# Designing a nanobody against ribosomal protein bL21

The target was the bacterial large ribosomal subunit protein bL21.

Target sequence: MYAVVVTGGKQYKVTEGDVLFVEKLDAEVDAAIELDNVLAISKDNGEFVVGKPVVEGAKVTAKVLKQGKAKKVVVFKYKPKKHYRKKQGHRQPYTKIQIEKINA

Starting nanobody, numbered sequentially along the chain: QVQLQESGGGLVQAGGSLRLSCAASGSSISTYTVGWYRQAPGKQRELVAVIVFRFTIYADSVKGRFTISRDNAKNTVYLQMDSLRPEDTAVYYCNAHSTYERGWDYWGQGTQVTVSS

Folding the sequences together gives this model.
């Protein structure tokens, strides 16, 4: 069984047990959470369901494993005939989660 | 407003291939969820493939034989059908709806696929 979910403006195809690094969620480490936007589910019986826009009644639960920040990101910008380079240190906050259950 | 037009159906022998096209006009469907449905005589319409963002999902009956893809430059979604079987005989319809917002979905008129043994 797998689902297509959206969190933090990004899309993921997930199965139970998958570990994801997603945009920061406001939750404590070890908390159980629900991912809000389940767009499609492929069931083990060969059926699949597509939401319009979400699959009604579907739930994807996950456990928060870690709250952290990514390594610094260096951003480069290229222009023809002028080499423009802007270097900016930034660490994106993230939440590490593990998918626990996909309920159709 | 979106209008959908399917094409590419026809008569093909078992084991053969066809590529269906679902061309959209009126508005871009680049961010839409697009699915291919089929309806055989005397049966209910069934969803066989869908594309949601970059992800594709297939019914078990067509997995490994059918491939859905999207060409946003042409505002068109395709269904490549390989290793066709007589049981794939049906009218194939495409359906599109906004991935993000509740609203109307849109249907094409269908294209007939007939697979002879």
């Amino acid at each position: 069984m797998y689902a297509v979910v959206v969190t933090g403006g990004k899309q993921y195809k997930v199965t139970e047990g998958d570990v994801l690094f997603v945009e920061k969620l406001d939750a404590e480490v070890d908390a159980a959470i629900e991912l809000d936007n389940v767009l499609a589910i492929s069931k083990d019986n060969g059926e699949f369901v597509v939401g319009k826009p979400v699959v009604e009644g579907a739930k994807v639960t996950a456990k928060v494993l870690k709250q952290g920040k990514a390594k610094k990101v260096v951003v480069f910008k290229y222009k023809p005939k002028k080499h423009y380079r802007k270097k900016q240190g930034h660490r994106q906050p993230y939440t590490k989660i593990q998918i626990e259950k996909i309920n159709a | 407003q979106v209008q959908l037009q399917e094409s590419g159906g026809g008569l093909v022998q078992a084991g053969g291939s066809l590529r269906l096209s679902c061309a959209a006009s009126g508005s871009s469907i680049s961010t839409y969820t697009v699915g291919w449905y089929r309806q055989a005589p005397g049966k209910q319409r069934e969803l066989v493939a869908v594309i949601v963002f970059r992800f594709t999902i297939y019914a078990d009956s067509v997995k490994g034989r059918f491939t859905i893809s999207r060409d946003n430059a042409k505002n068109t979604v395709y269904l490549q059908m390989d290793s066709l079987r007589p049981e794939d005989t049906a009218v194939y319809y495409c359906n599109a709806h906004s991935t993000y917002e509740r609203g109307w979905d849109y249907w094409g008129q269908g294209t007939q696929v007939t697979v002879s043994s």

All structures and outcomes here were computed, and none was measured in an experiment.

## The CDR2 side of the interface

The first candidate changed binder Val50 to Ile and Phe55 to Met, both in CDR2. Val50 had rested against target Phe48 and the target's own Val50, while Phe55 had covered target Val4, Gln11, Tyr12 and Lys13. Predicted binding came out far weaker than for the starting design, which remained the reference, the best design so far. The candidate could not be placed reliably on the target. A larger residue at 50 may have crowded the site, or the ring at 55 may have been missed.

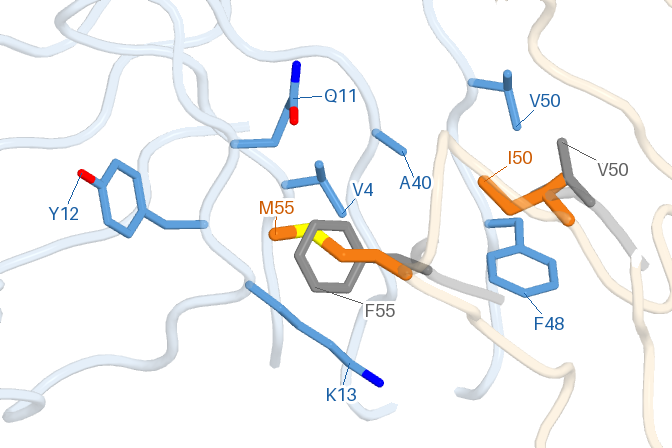
Val50 to Ile and Phe55 to Met, with old side chains in gray, new ones in orange and target residues, including Val4, Tyr12 and Phe48, in blue. In every panel, a dashed line is a polar contact in that particular model; some don't hold up in repeat predictions, and the text doesn't count them.

Next came binder Val50 to Thr, beside target Phe48 and Val50, together with Phe53 to Asp, replacing a ring that lay on target Gln11 and Leu39. The modelled affinity fell, and no dependable binding position emerged. Both substitutions put polar groups where hydrophobic ones had been, and burying those would probably mean shedding water for little return.

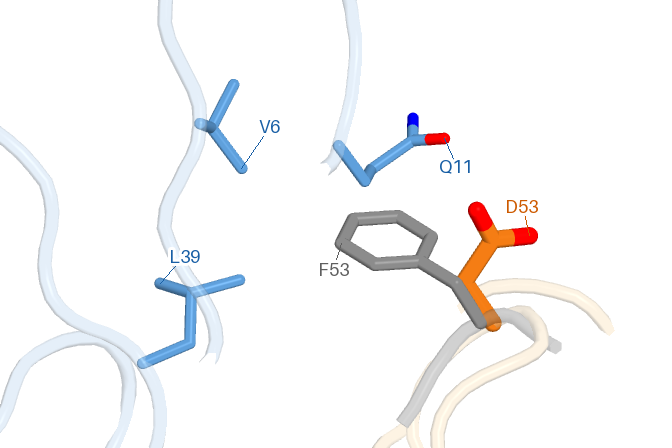
Phe53 to Asp, overlaid on the reference pose near target Val6, Gln11 and Leu39.

Binder Val50 to Thr was then paired with Tyr100 to Val in CDR3. The valine had touched target Phe48 and Val50, whereas the tyrosine had only grazed target Gln11 and Pro53. This candidate was predicted to underperform the reference, and its placement was uncertain. Threonine has nearly the shape of valine but trades a methyl for a hydroxyl, plausibly a poor match for those oily neighbors, though the change at 100 may have contributed.

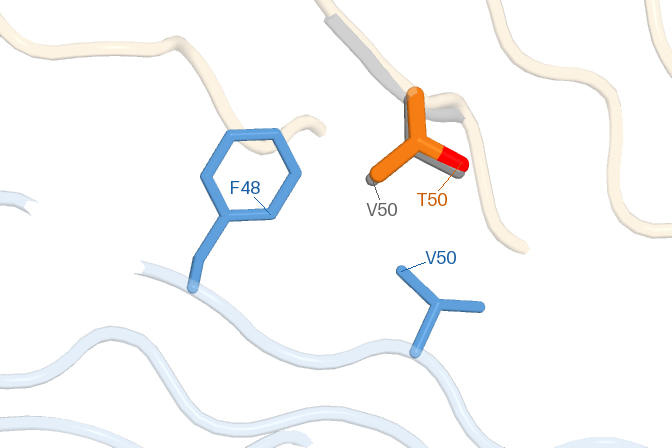
Binder Val50 to Thr, overlaid on the reference pose beside target Phe48 and Val50.

Another candidate combined binder Phe53 to Asp with Phe55 to Tyr. The first ring had contacted target Gln11 and Leu39, and the second target Val4 and the strand from Gln11 to Lys13. Computed binding was weaker than for the reference, with no trustworthy pose. Adding a charge and a hydroxyl may have made this patch harder to bury.

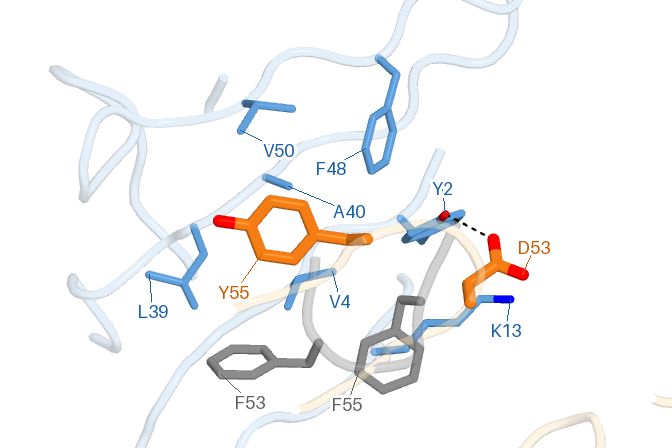
Phe53 to Asp and Phe55 to Tyr, with target residues including Val4, Lys13 and Leu39.

## The CDR3 rim and the target's strands

In CDR3, binder Tyr100 to Phe and Glu101 to Tyr altered residues that had skimmed target Pro53, with Tyr100 also close to target Gln11. The expected affinity stayed about where it was, so the reference was kept. Both new rings merely brushed Pro53, and binder Arg54 lost its hydrogen bond to the backbone of target Gln11. These positions seemed to lie at the rim of the interface.

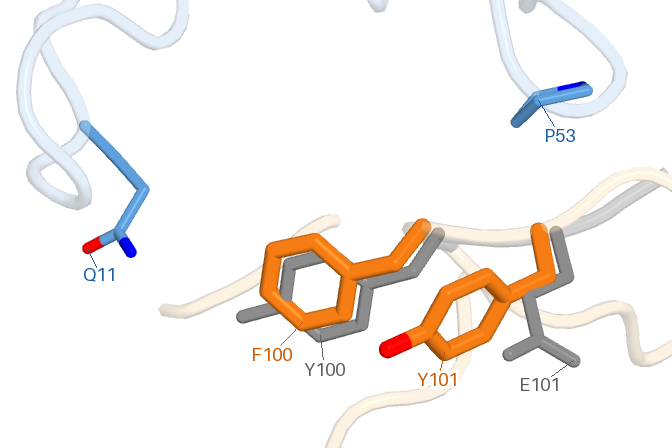
Tyr100 to Phe and Glu101 to Tyr near target Gln11 and Pro53.

Binder Ala59 to Asn, in CDR2, came with Tyr100 to Trp. The alanine had made glancing contact with target Gly46 and Phe48, as had the tyrosine with target Gln11 and Pro53. In the predictions this candidate performed like the reference, and it was not adopted. Asn59 settled against Phe48, while Trp100 hardly reached Pro53. An added contact evidently did not guarantee a gain.

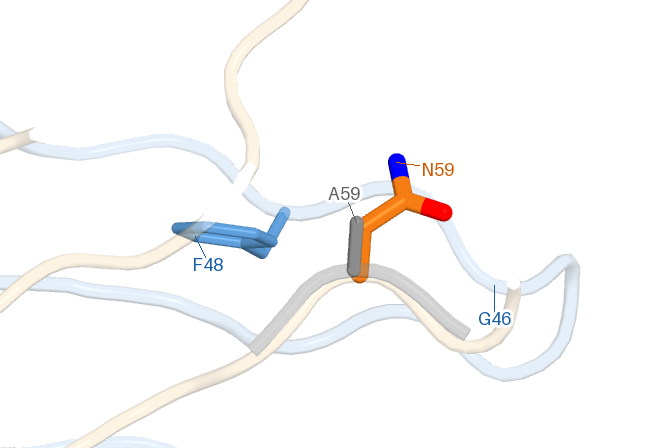
Ala59 to Asn beside target Gly46 and Phe48.

The next pair was binder Phe55 to Val and Ala59 to Ser. Phe55 had spanned target Val4, Gln11, Tyr12 and Lys13, and Ala59 had sat at the edge of target Gly46 and Phe48. Predicted binding came out weaker, without a convincing arrangement of the complex. The likelier cause was the valine, which is too short to cover the same stretch of strand as a phenyl ring.

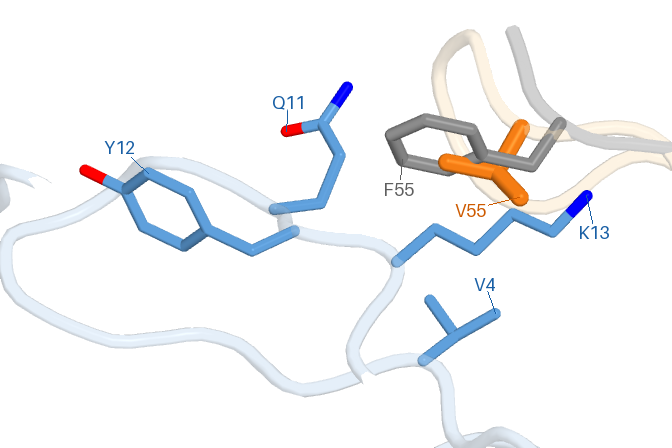
Phe55 to Val with target Val4, Gln11, Tyr12 and Lys13.

Binder Ile57 to Pro replaced a CDR2 residue lying against target Tyr2 and Phe48, and Thr99 to Gln replaced a CDR3 residue in faint contact with target Leu39 and Pro53. The modelled affinity dropped, and the pose was unresolved. Proline restricts the backbone and lacks an amide hydrogen, so it may have distorted CDR2, although a cost from the glutamine could not be excluded.

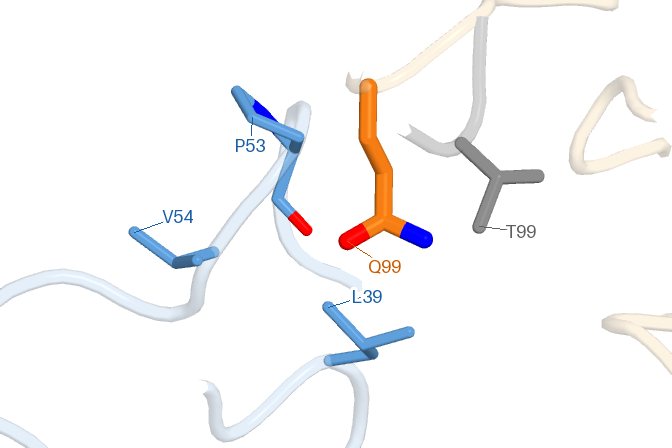
Thr99 to Gln, overlaid on the reference pose near target Leu39, Pro53 and Val54.

Binder Ser98 to Gly and Thr99 to Ile followed. Both original residues had lightly touched target Pro53, and Thr99 also target Leu39. The candidate was computed to be roughly on a par with the reference and was set aside. Gly98 and Ile99 still only skirted Pro53, suggesting that the extra hydrophobic surface at 99 found little to cover.

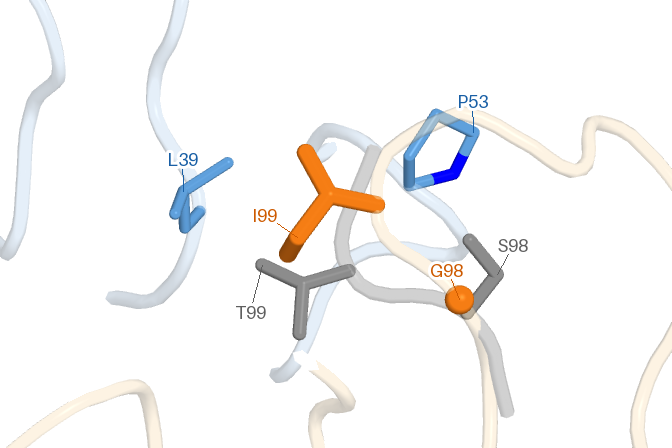
Ser98 to Gly and Thr99 to Ile near target Leu39 and Pro53.

## Around target Lys52 and Phe48

Binder Tyr100 to Phe, at the fringe of target Gln11 and Pro53, was next combined with Asp105 to Ser. That CDR3 aspartate had formed a salt bridge with target Lys52. Binding was predicted to be weaker than for the reference, and no reliable pose was found. Since Phe100 had been tolerated in an earlier pairing, suspicion fell on the serine, which cannot balance the lysine's positive charge.

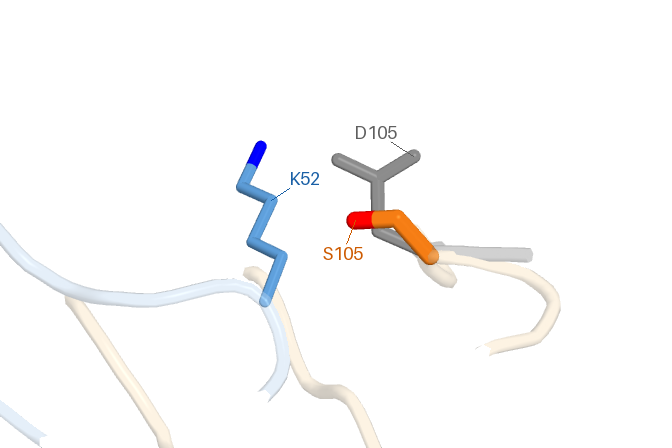
Asp105 to Ser beside target Lys52.

Back in CDR2, binder Phe55 to Gln and Ile57 to Leu changed the ring over target Val4 and Gln11 through Lys13, and the side chain against target Tyr2 and Phe48. The computed affinity declined, leaving the binder's position in doubt. Flexible, polar glutamine was probably a poor stand-in for a flat ring, and leucine's different branching may also have mattered.

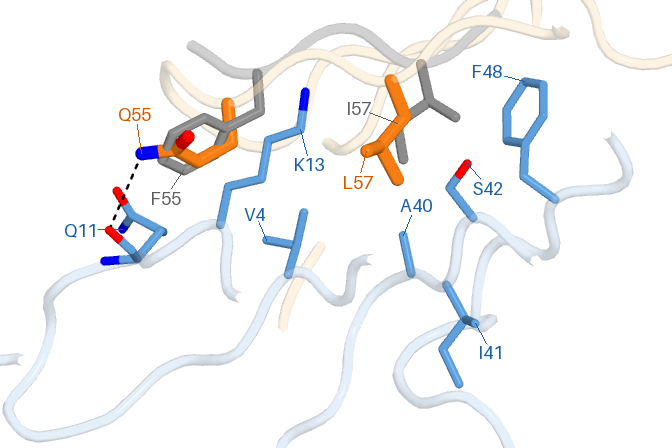
Phe55 to Gln and Ile57 to Leu, with target residues including Val4, Gln11, Lys13 and Phe48.

The following candidate carried binder His97 to Trp and Ser98 to His in CDR3. His97 had hydrogen-bonded to the backbone of target Gly51 and leaned on target Lys52, while Ser98 had grazed target Pro53. It outperformed the reference in the predictions and took its place, so both substitutions were carried forward.

Trp97 kept the histidine's interactions and also reached target Val50, whereas His98 stayed peripheral. Hydrogen bonds appeared from binder Asn95 to target Lys52 and from binder Tyr100 to target Gln11. Tryptophan was the more plausible contributor, since it offers a ring NH, as histidine does, on a larger hydrophobic surface, but it was never tried alone.

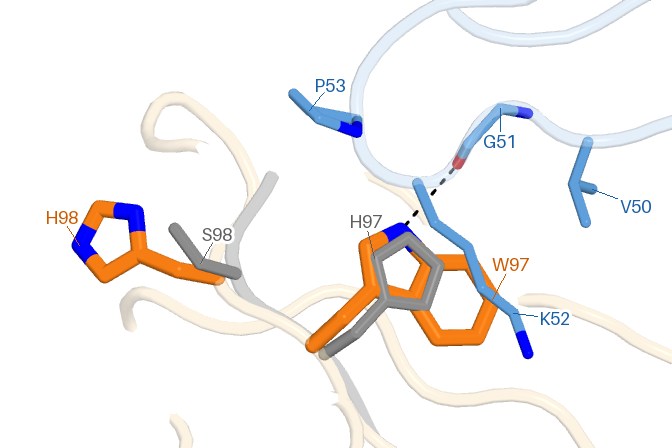
His97 to Trp and Ser98 to His with target Val50, Gly51, Lys52 and Pro53.

## Around target Gln11 and Pro53

On this new reference, binder Phe53 to Leu was combined with Phe55 to Met. Phe53 had been touching target Val6, Gln11 and Leu39, and Phe55 target Val4, Gln11, Tyr12 and Lys13. Modelled binding came out weaker. Met55 kept the same neighbors, but Leu53 held on to Gln11 alone. Binder Arg54 and Tyr100 lost their hydrogen bonds to that glutamine, although the backbone of binder Val52 gained one. Hydrophobic character alone appeared insufficient, perhaps because the reach and flatness of the rings mattered too.

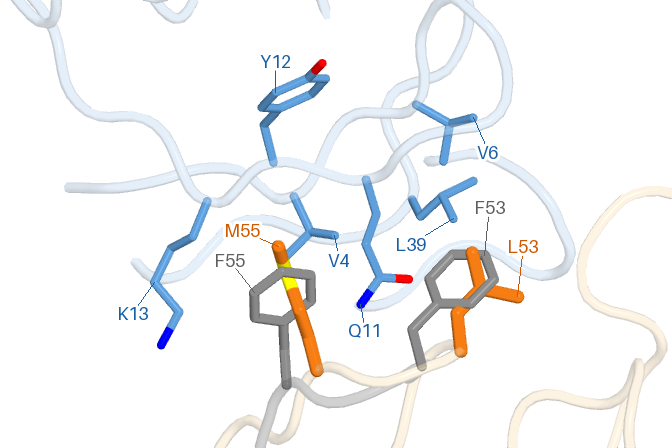
Phe53 to Leu and Phe55 to Met, with target residues including Val4, Val6, Gln11 and Leu39.

Binder Val50 to Ser and Arg102 to Lys came next. The valine had lain against target Phe48 and Val50, and the CDR3 arginine against target Pro53. The predicted affinity fell. Lys102 still met Pro53, but Ser50 retained only Phe48, and binder Ile57 lost touch with target Tyr2. A new backbone hydrogen bond between binder Asp60 and target Gly46, and contact between binder Trp97 and target Gly51, did not compensate. A small polar residue at 50 likely left the hydrophobic patch less well covered.

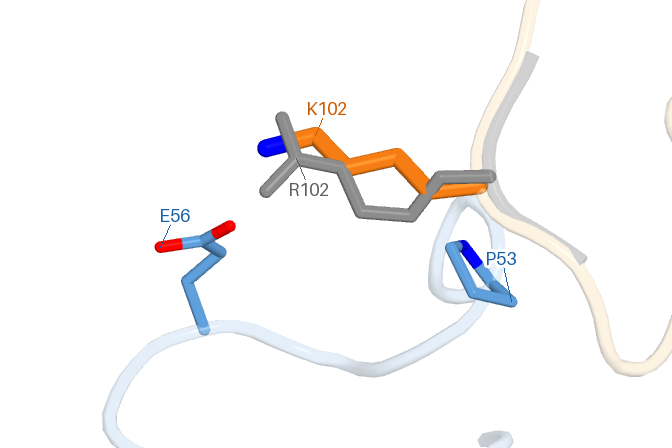
Arg102 to Lys near target Pro53 and Glu56.

Another candidate made binder Tyr100 to Arg and Glu101 to Tyr. In the reference, Tyr100 hydrogen-bonded to target Gln11, and Glu101 just reached target Pro53. The candidate was predicted to outperform the reference and became the new one. Both new side chains only brushed Pro53, the tyrosine's hydrogen bond was gone, and binder Phe53 no longer rested on target Val6. The contacts did not explain the gain. The loop's more positive charge may have played a part.

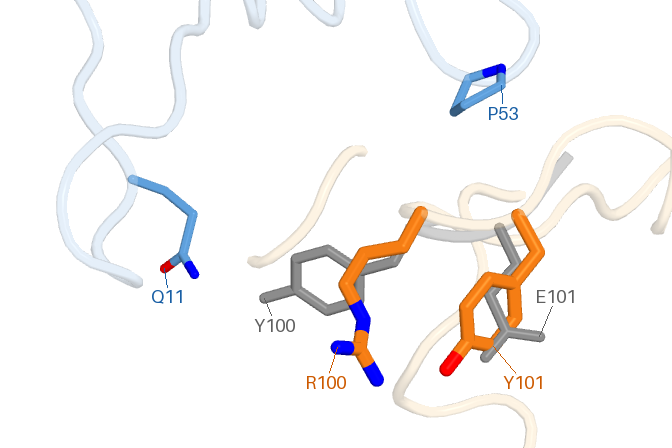
Tyr100 to Arg and Glu101 to Tyr near target Gln11 and Pro53.

Binder Phe55 to Pro was then tried with Asn95 to Ser. The ring had covered target Val4 and Gln11 through Lys13, and the CDR3 asparagine had hydrogen-bonded to target Lys52. Computed binding came out far weaker than for the reference, with no credible pose. Proline removed the aromatic surface and may have bent CDR2, while serine may have been too short to reach the lysine.

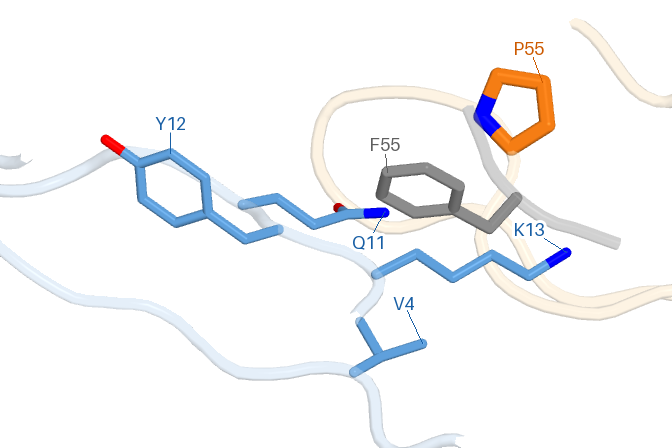
Phe55 to Pro with target Val4, Gln11, Tyr12 and Lys13.

## The surface between target Tyr2 and Phe48

Binder Ile57 to Phe was paired with Asp105 to Glu. The isoleucine had contacted target Tyr2 and Phe48, and the aspartate had lain against target Lys52 in a salt bridge. The expected affinity rose, and both substitutions entered the reference. Phe57 kept the old neighbors and added target Val4, Ala40 and Ser42, while Glu105 preserved the interactions with Lys52. Binder Leu47 and Val50 both lost contact with target Val50, but the ring's wider coverage of the strands probably outweighed that.

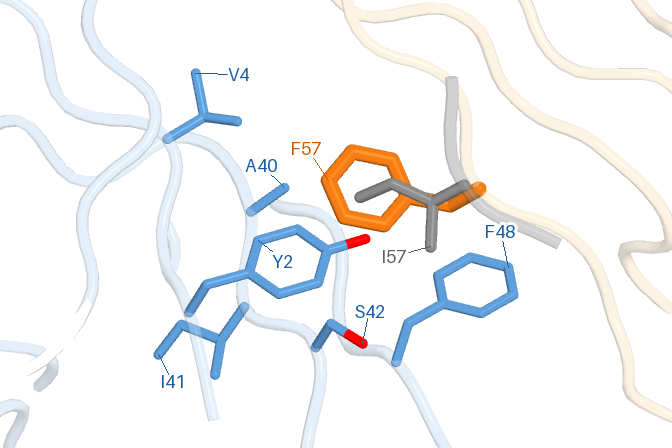
Ile57 to Phe among target Tyr2, Val4, Ala40, Ile41, Ser42 and Phe48.

Binder Thr31 to Asp, at a CDR1 position with no lasting target contact, was combined with Phe57 to Ile, replacing the ring on target Tyr2, Val4, Ala40, Ser42 and Phe48. The candidate underperformed in the predictions, and the reference stood. Ile57 reached only Tyr2 and Phe48, while binder Leu47 and Val50 regained target Val50. Because Asp31 stayed clear of the target and Glu105 was retained, this pointed to Phe57 as the source of the previous gain, although the added charge could have had an effect of its own.

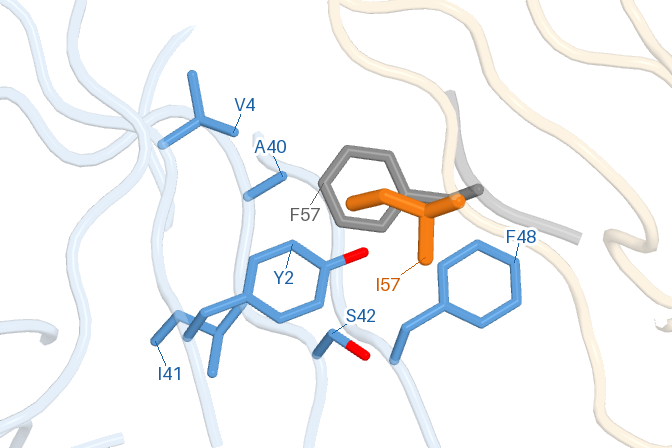
Phe57 to Ile among target Tyr2, Val4, Ala40, Ile41, Ser42 and Phe48.

## The interface as a whole

The best design carried Ile57 to Phe, His97 to Trp, Ser98 to His, Tyr100 to Arg, Glu101 to Tyr and Asp105 to Glu. It was predicted to bind far better than the starting nanobody, with a confidently modelled interface.

Final sequence: QVQLQESGGGLVQAGGSLRLSCAASGSSISTYTVGWYRQAPGKQRELVAVIVFRFTFYADSVKGRFTISRDNAKNTVYLQMDSLRPEDTAVYYCNAWHTRYRGWEYWGQGTQVTVSS

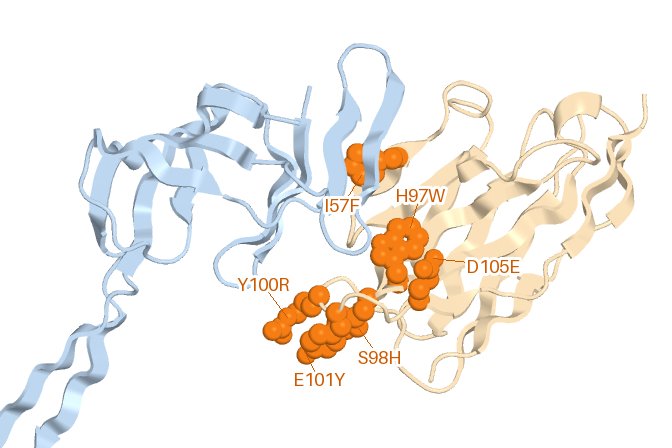
The final complex, with the target in pale blue, the binder in pale orange and side chains that differ from the start as orange spheres.

On the target's strands, the predictions favored a hydrophobic, aromatic CDR2: binder Phe53 on target Gln11 and Leu39, Phe55 on target Val4 and Lys13, and Phe57 across target Tyr2, Val4, Ala40, Ser42 and Phe48. Binder Leu47, Val50 and Val52 completed this surface, and Arg54 hydrogen-bonded to the backbone of target Gln11.

Around target Gly51 and Lys52, they favored a large ring able to donate a hydrogen bond at binder position 97 and an acidic side chain at 105, with Asn95 also engaging the lysine. Binder Arg102 lay on target Pro53 and paired with target Glu56. Binder positions 98 to 101 accepted more variety, and Arg100 with Tyr101 was preferred for reasons that remained unclear.

The changes to avoid, as judged from these paired substitutions and their predicted effects, were polar residues at binder positions 50 and 53, any of the tested replacements for Phe55, proline at 55 or 57, and loss of the negative charge at 105.